# Shaping a minibinder against dTDP-4-dehydrorhamnose 3,5-epimerase

The starting design was a 63-residue minibinder that laid its second strand along an exposed strand of the target, dTDP-4-dehydrorhamnose 3,5-epimerase from a Marinimicrobia bacterium. All structures and binding outcomes here are computer predictions, not measurements.

Target: MELKQIDGGIHIDERGTVSFVNDFQFDQVKRFYTVRNHRSPFIRAWHGHKKEGKYVTVVNGSAIIGAIKIENWDNPSENKDISKFVLSSTKPSILSIPSGYANGMMTLEKDTIIMVFSTSSLEESLKDDIRFDSKQWDIWEIKEK

Starting design: GPLTMAEIAQRRRDKIQERLGEEVPVTAEMLDPEGYAYVLTVEVVGDLADALAVFFRVRAELD

Structure prediction before any mutation:
Amino acid sequence: MELKQIDGGIHIDERGTVSFVNDFQFDQVKRFYTVRNHRSPFIRAWHGHKKEGKYVTVVNGSAIIGAIKIENWDNPSENKDISKFVLSSTKPSILSIPSGYANGMMTLEKDTIIMVFSTSSLEESLKDDIRFDSKQWDIWEIKEK
Amino acid sequence: GPLTMAEIAQRRRDKIQERLGEEVPVTAEMLDPEGYAYVLTVEVVGDLADALAVFFRVRAELD
């Protein structure tokens, strides 16, 4: 697994729409969940995992997903490889986040639903949850122009 | 008094959790104490496609 956003598409006809990502395979998924915040914008960051990988998609609305490769778990300021992705249900995609990264999510629209597929069981994930302050890597500003 | 949007969402989440739990392993995880938001986690036993089918069927039943 490598850090990568894989784009899909939308098919529309008189019956409705089908959103898809076909150039993709899940691998070793042990659990999945959805995230919906009561308000937006809202930030959930940073969650570091030494063993857990995640596949992330937005099934409704839009979100910013941050990912940072952690080279030094004991000194957060040494980690500089920050990536920022915009995911939207209007352009379906899957973001793969490998183990050894910290992730963060900011929902942008009311009723945004993020769906996450994880390579760890819940029990494994709870033992592998290293938290950093959301402002440690402050990618969350939205520029209005 | 009337329910807030958060309380309405919580009650729906609780109902979905109860119904899903009849068919697949489901737990709630508190994501943010300040928001008291919960995430329903489905543990995949066997095939992911089967767990997803249950998940979407149950949510459609409760819509």

The binder's Val42 and Val44 formed backbone hydrogen bonds with the target's Phe32 and Lys30. Beside them, Leu48, Leu52, Phe55 and Phe56 of the binder's second helix covered a hydrophobic patch that included the target's Phe32, Met115 and Phe117. Each variant was built on the best design so far, called the current lead, and compared with it.

## The paired strand and its surroundings

The first swap, V42L, enlarged a binder valine that both hydrogen-bonded to and rested on the target's Phe32. It left the binder a weaker one in the prediction, with no reliable docked position. Valine's branched side chain favors strands, and the longer leucine may have fitted poorly beside the ring.

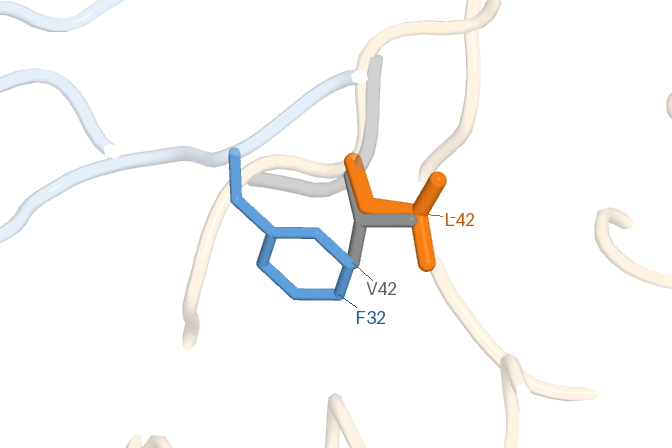
V42L beside the target's Phe32, with the old side chain in gray, the new one in orange and target residues in blue. Only one of the repeated predictions is pictured each time, with dashes for its possible hydrogen bonds; the text goes by what most predictions agree on, which may be fewer bonds.

L31R/L40Y changed a loop leucine lying against the target's Arg44 and a strand leucine that brushed its Phe32, Tyr33 and Thr34. The pair was expected to weaken binding greatly, and the complex became uncertain. Placing one arginine near another may have caused repulsion, though the tyrosine could also have been responsible.

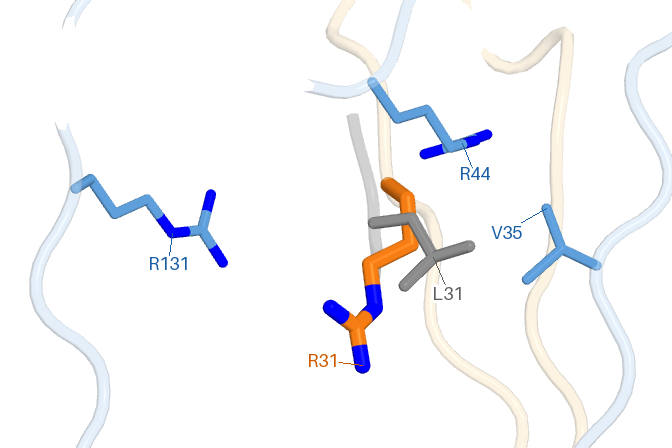
L31R with the target's Val35, Arg44 and Arg131.

P2K/A6E put charges at two positions near the binder's N terminus, neither in steady contact with the target. This form was predicted to grip the target far less tightly and had no dependable placement. The contacts offered no explanation.

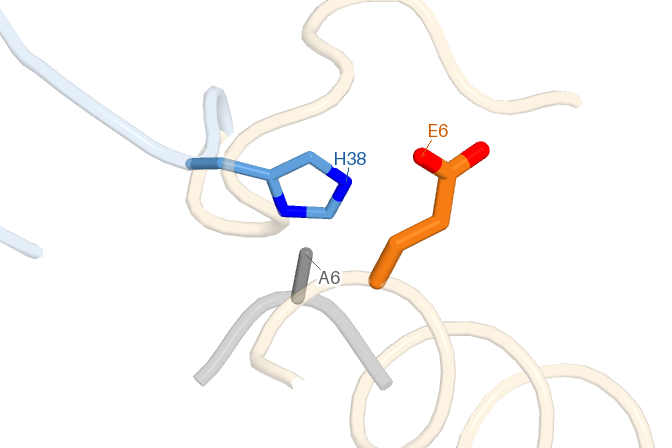
A6E, overlaid on the lead's pose, with the target's His38.

E29V replaced a glutamate in the binder's first strand that only grazed the target's Leu122 and Leu126. Predicted binding after the swap was much weaker, and no convincing complex emerged. Such faint contacts did not account for the loss. The starting design remained the current lead.

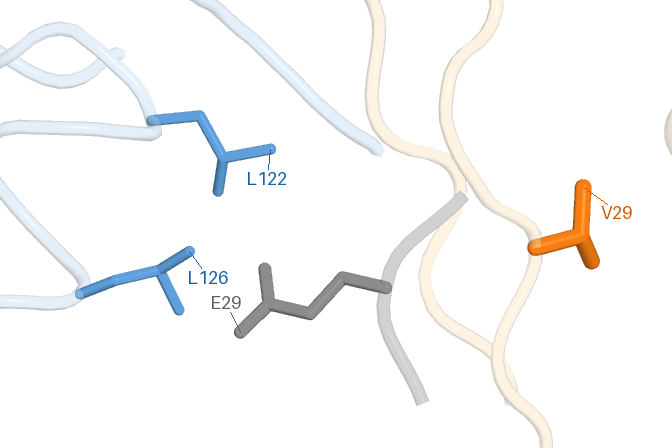
E29V, overlaid on the lead's pose, with the target's Leu122 and Leu126.

## The second helix and the strand beside it

R59L removed a positive charge from the binder's second helix, where the arginine had just reached the target's Thr34. The modelled interaction benefited greatly, and this variant became the current lead. Leu59 made no steady contact itself. However, the binder's Tyr36 gained a backbone hydrogen bond to the target's His38 and packed against Arg39, while binder Leu31 reached Phe42; binder Phe55 lost touch with Met115. Shedding a charge near the target's Arg36 may have let this end of the interface settle.

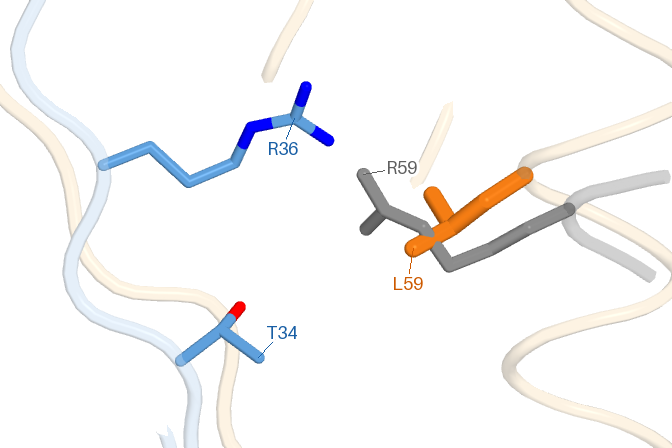
R59L with the target's Thr34 and Arg36.

V42E/F55A altered two binder residues resting on the target's Phe32, with Phe55 also covering Thr34. The swaps left a far weaker predicted binder that could not be placed with confidence. Either burying a charge or removing an aromatic ring could have spoiled this hydrophobic contact.

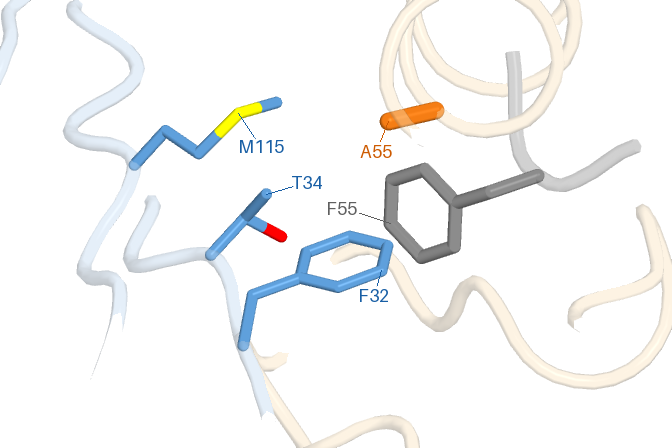
F55A with the target's Phe32, Thr34 and Met115.

V39Y enlarged a strand residue lying on the target's Tyr33 and Val35. It was expected to weaken binding sharply. The tyrosine kept both partners, the binder's Asp32 gained a salt bridge to Arg44, and its Phe55 regained Met115. But binder Leu31 and Ala37 both lost the target's Phe42, and Ala37 also left Asn37. The larger ring probably pushed the neighboring segment away.

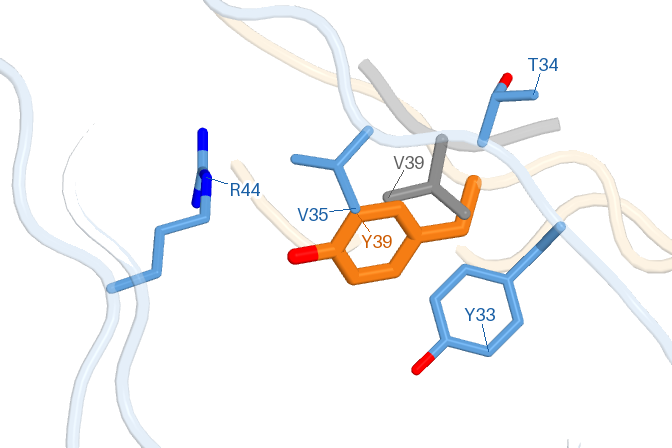
V39Y with the target's Tyr33, Thr34, Val35 and Arg44.

Y36D/L52A changed the loop tyrosine lying against the target's His38 and Arg39, and trimmed a helix leucine touching its Phe32 and Phe117. This form was predicted to grip more tightly and became the current lead. Asp36 kept the backbone bond to His38 and added a salt bridge to Arg39, whereas Ala52 reached only Phe32. The new charge pair was a plausible source of the gain, but neither swap was tested alone.

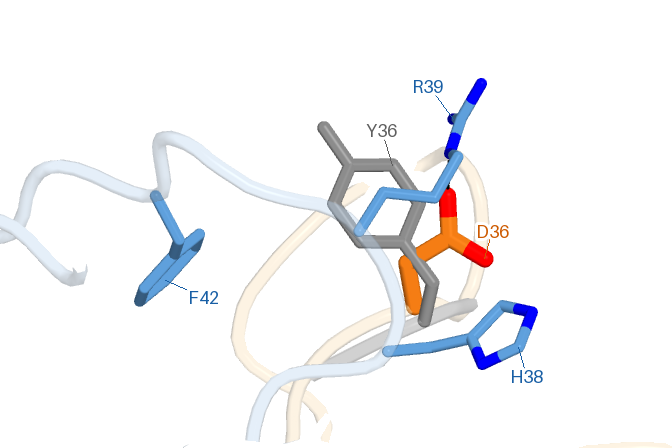
Y36D with the target's His38, Arg39 and Phe42.

T41V/L59R removed the hydroxyl from a strand threonine touching the target's Arg31 and Tyr33, and restored arginine in place of Leu59, which had no steady partner. Computed binding was much weaker, with no well-defined complex. This variant alone could not show which swap mattered.

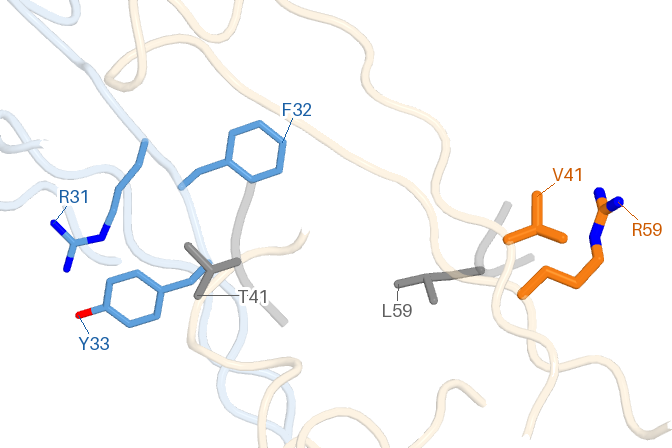
T41V/L59R, overlaid on the lead's pose, with the target's Arg31, Phe32 and Tyr33.

L59R was then made by itself, again replacing the leucine that lacked a steady contact. The predicted interaction suffered badly, and the docking was again unreliable. The arginine was therefore sufficient for a large loss, consistent with positive charge being unwelcome here. The effect of T41V remained unknown.

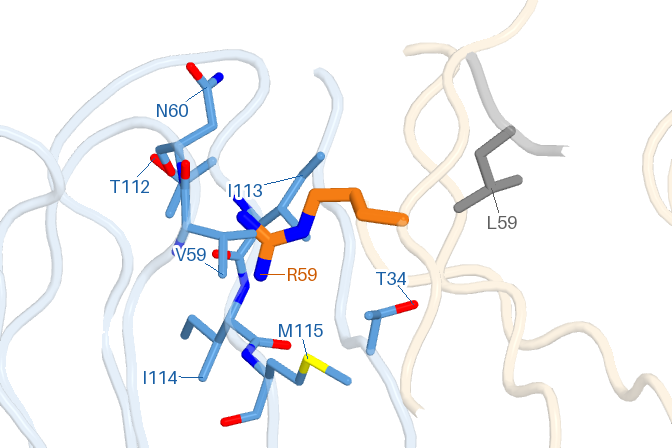
L59R, overlaid on the lead's pose, with the target's Thr34, Val59, Asn60, Thr112, Ile113, Ile114 and Met115.

## Along the target's Arg36 to Arg39 segment

Y38E replaced a binder tyrosine that lay against the target's Arg36 and shared a backbone hydrogen bond with it. The swap left a much weaker binder in the model, without a trustworthy pose. Although glutamate can pair with arginine, the ring's broad surface and its preference for strands probably mattered more.

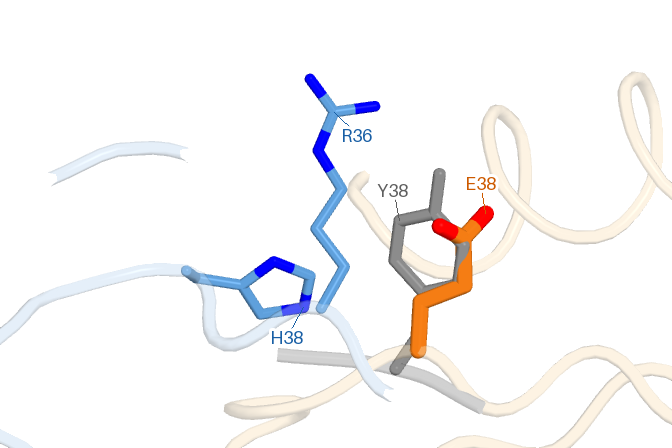
Y38E with the target's Arg36 and His38.

D36E/L40N lengthened the aspartate paired with the target's Arg39 and made a strand leucine polar, one whose backbone bonded to Thr34. The pair was expected to weaken binding severely. Glu36 lost His38 and Arg39 and lay on Phe42 instead, while Asn40 lost the backbone bond. Binder Leu31 and Ala37 also came off Phe42, although Thr27 picked up the target's Leu122. The longer acid may have misfitted, or asparagine, a poor strand former, may have loosened the pairing.

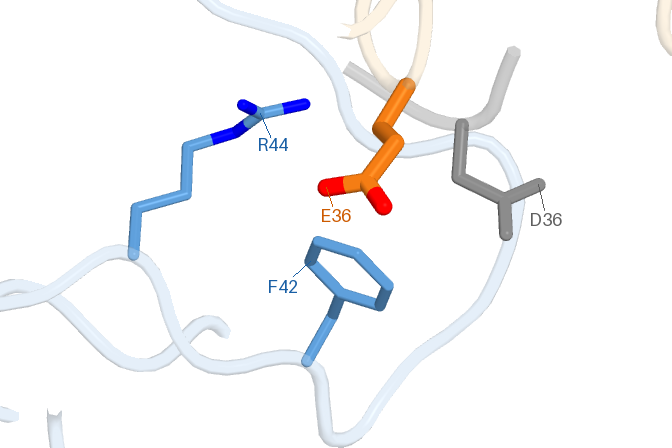
D36E with the target's Phe42 and Arg44, the earlier binder overlaid on the variant's pose.

## The helices and the rim of the interface

R12M/A52L neutralized a first-helix arginine close to the target's Arg36 and restored leucine where Ala52 touched only Phe32. This form was predicted to grip more tightly and became the current lead. Leu52 spanned the target's Phe32, Met115 and Phe117. Met12 had no steady partner, but the binder's Met5 now lay on Arg36 and Asn37, and its Leu31 reached Val35, while its Val44 lost Phe32. Reduced repulsion and fuller packing could both have contributed.

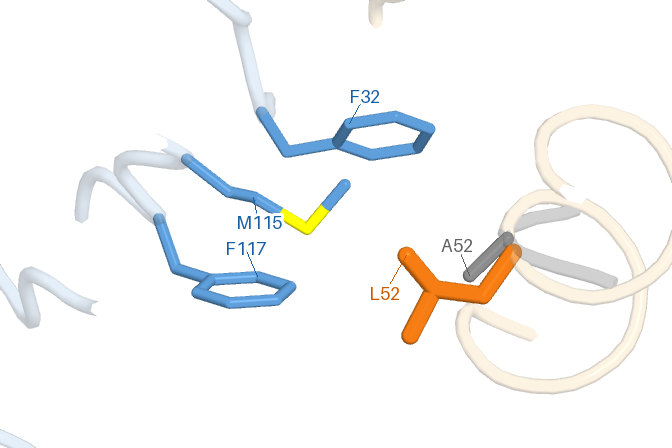
A52L with the target's Phe32, Met115 and Phe117.

D63S changed the binder's terminal aspartate, which formed a salt bridge with the target's Arg36. Predicted binding afterward was about the same, and the swap was not kept. Serine made no lasting contact, suggesting that this bridge at the chain's end contributed little.

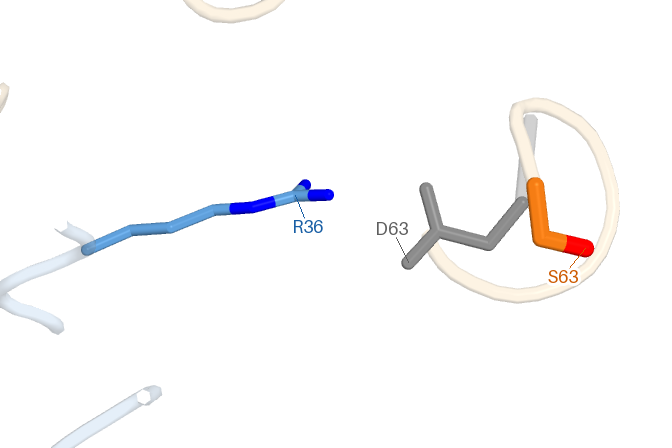
D63S with the target's Arg36.

E34W/A51M enlarged a loop glutamate with no regular partner and a helix alanine that skimmed the target's Phe32. The modelled interaction suffered greatly. Trp34 found no steady contact. Met51 and the binder's Val44 both packed on Phe32, but its Met5 lost Arg36, Asn37 and His38. Added bulk may have tilted the binder, tightening one end at the other's expense.

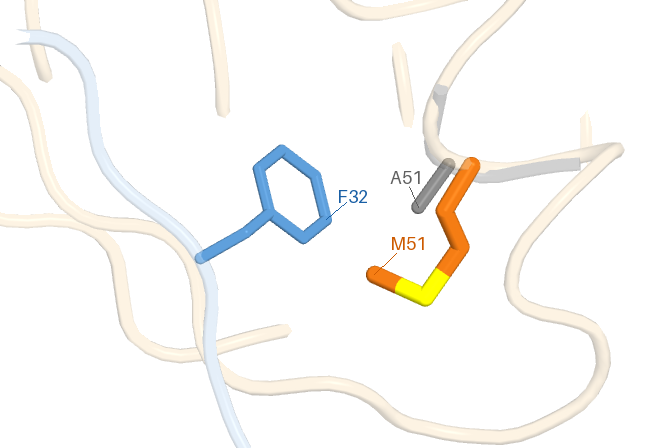
A51M with the target's Phe32.

M5S/A37W shrank the methionine covering the target's Arg36, Asn37 and His38, and enlarged the alanine against its Asn37 and Phe42. The swaps left the binder predicted to be weaker. Ser5 retained only His38. Trp37 added Val35, but the binder's Leu31 lost both Val35 and Phe42. The tryptophan may have displaced a neighbor, with the smaller serine giving up further packing.

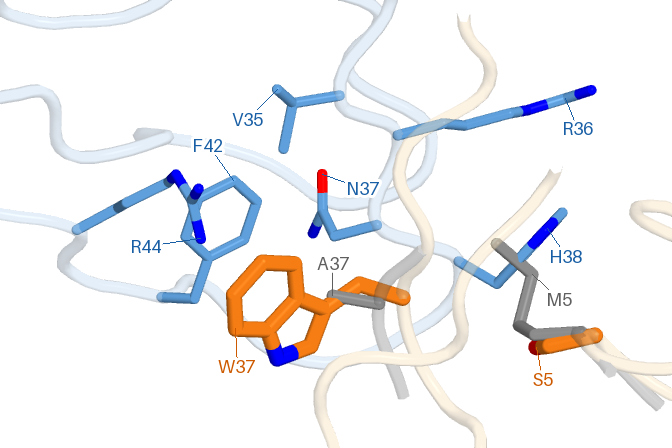
M5S/A37W with the target's Val35, Arg36, Asn37, His38, Phe42 and Arg44.

V42W/L52W placed tryptophans at two binder positions on the target's Phe32, with Leu52 also touching Met115 and Phe117. The pair was expected to weaken binding greatly, and no credible bound arrangement was found. One or both rings probably overfilled the space.

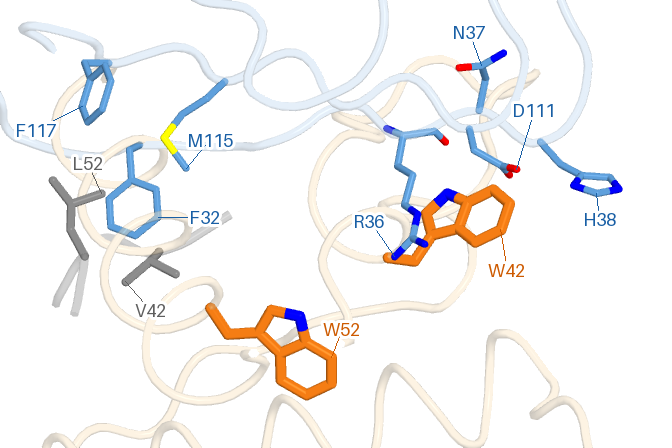
V42W/L52W, overlaid on the lead's pose, with the target's Phe32, Arg36, Asn37, His38, Asp111, Met115 and Phe117.

## The resulting interface

The best design overall carried R12M/Y36D/R59L, with Leu52 back in place. It was predicted to bind far better than the starting design, through a confidently modelled interface.

Final design: GPLTMAEIAQRMRDKIQERLGEEVPVTAEMLDPEGDAYVLTVEVVGDLADALAVFFRVLAELD

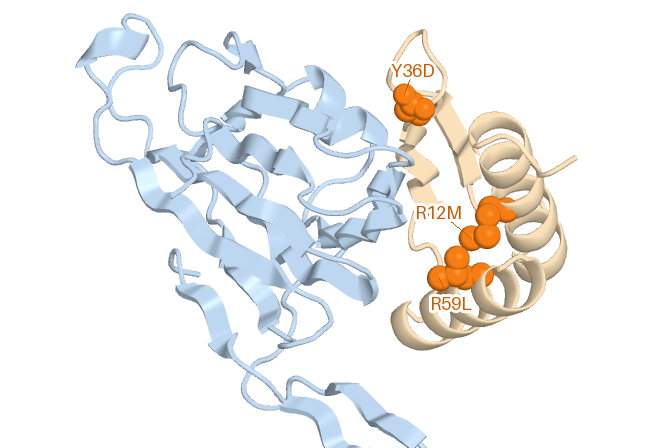
The final complex, with the target in pale blue, the binder in pale orange and side chains that differ from the start as orange spheres.

The predictions favor an extended pairing of backbones, with binder residues 36, 38, 40, 42 and 44 bonded to the target's His38, Arg36, Thr34, Phe32 and Lys30. Along that stretch they favor compact valines at 39 and 42, tyrosine at 38 and, less certainly, a small residue at 37 and a short acid at 36 facing the target's Arg39.

They also favor hydrophobic cover for the target's Phe32, Met115 and Phe117, supplied by binder Leu48, Leu52, Phe55 and Phe56. Leu59, which ended up against the target's Ile113, extends that cover, while binder Met5 and Leu31 pack around the target's Val35 to Arg44 region.

The clearest thing to avoid is arginine at binder position 59, and positive charge at 12 or 31 is also suspect on this arginine-rich face. The predictions likewise disfavor extra bulk along the paired strand, where a new contact could come at the cost of existing ones.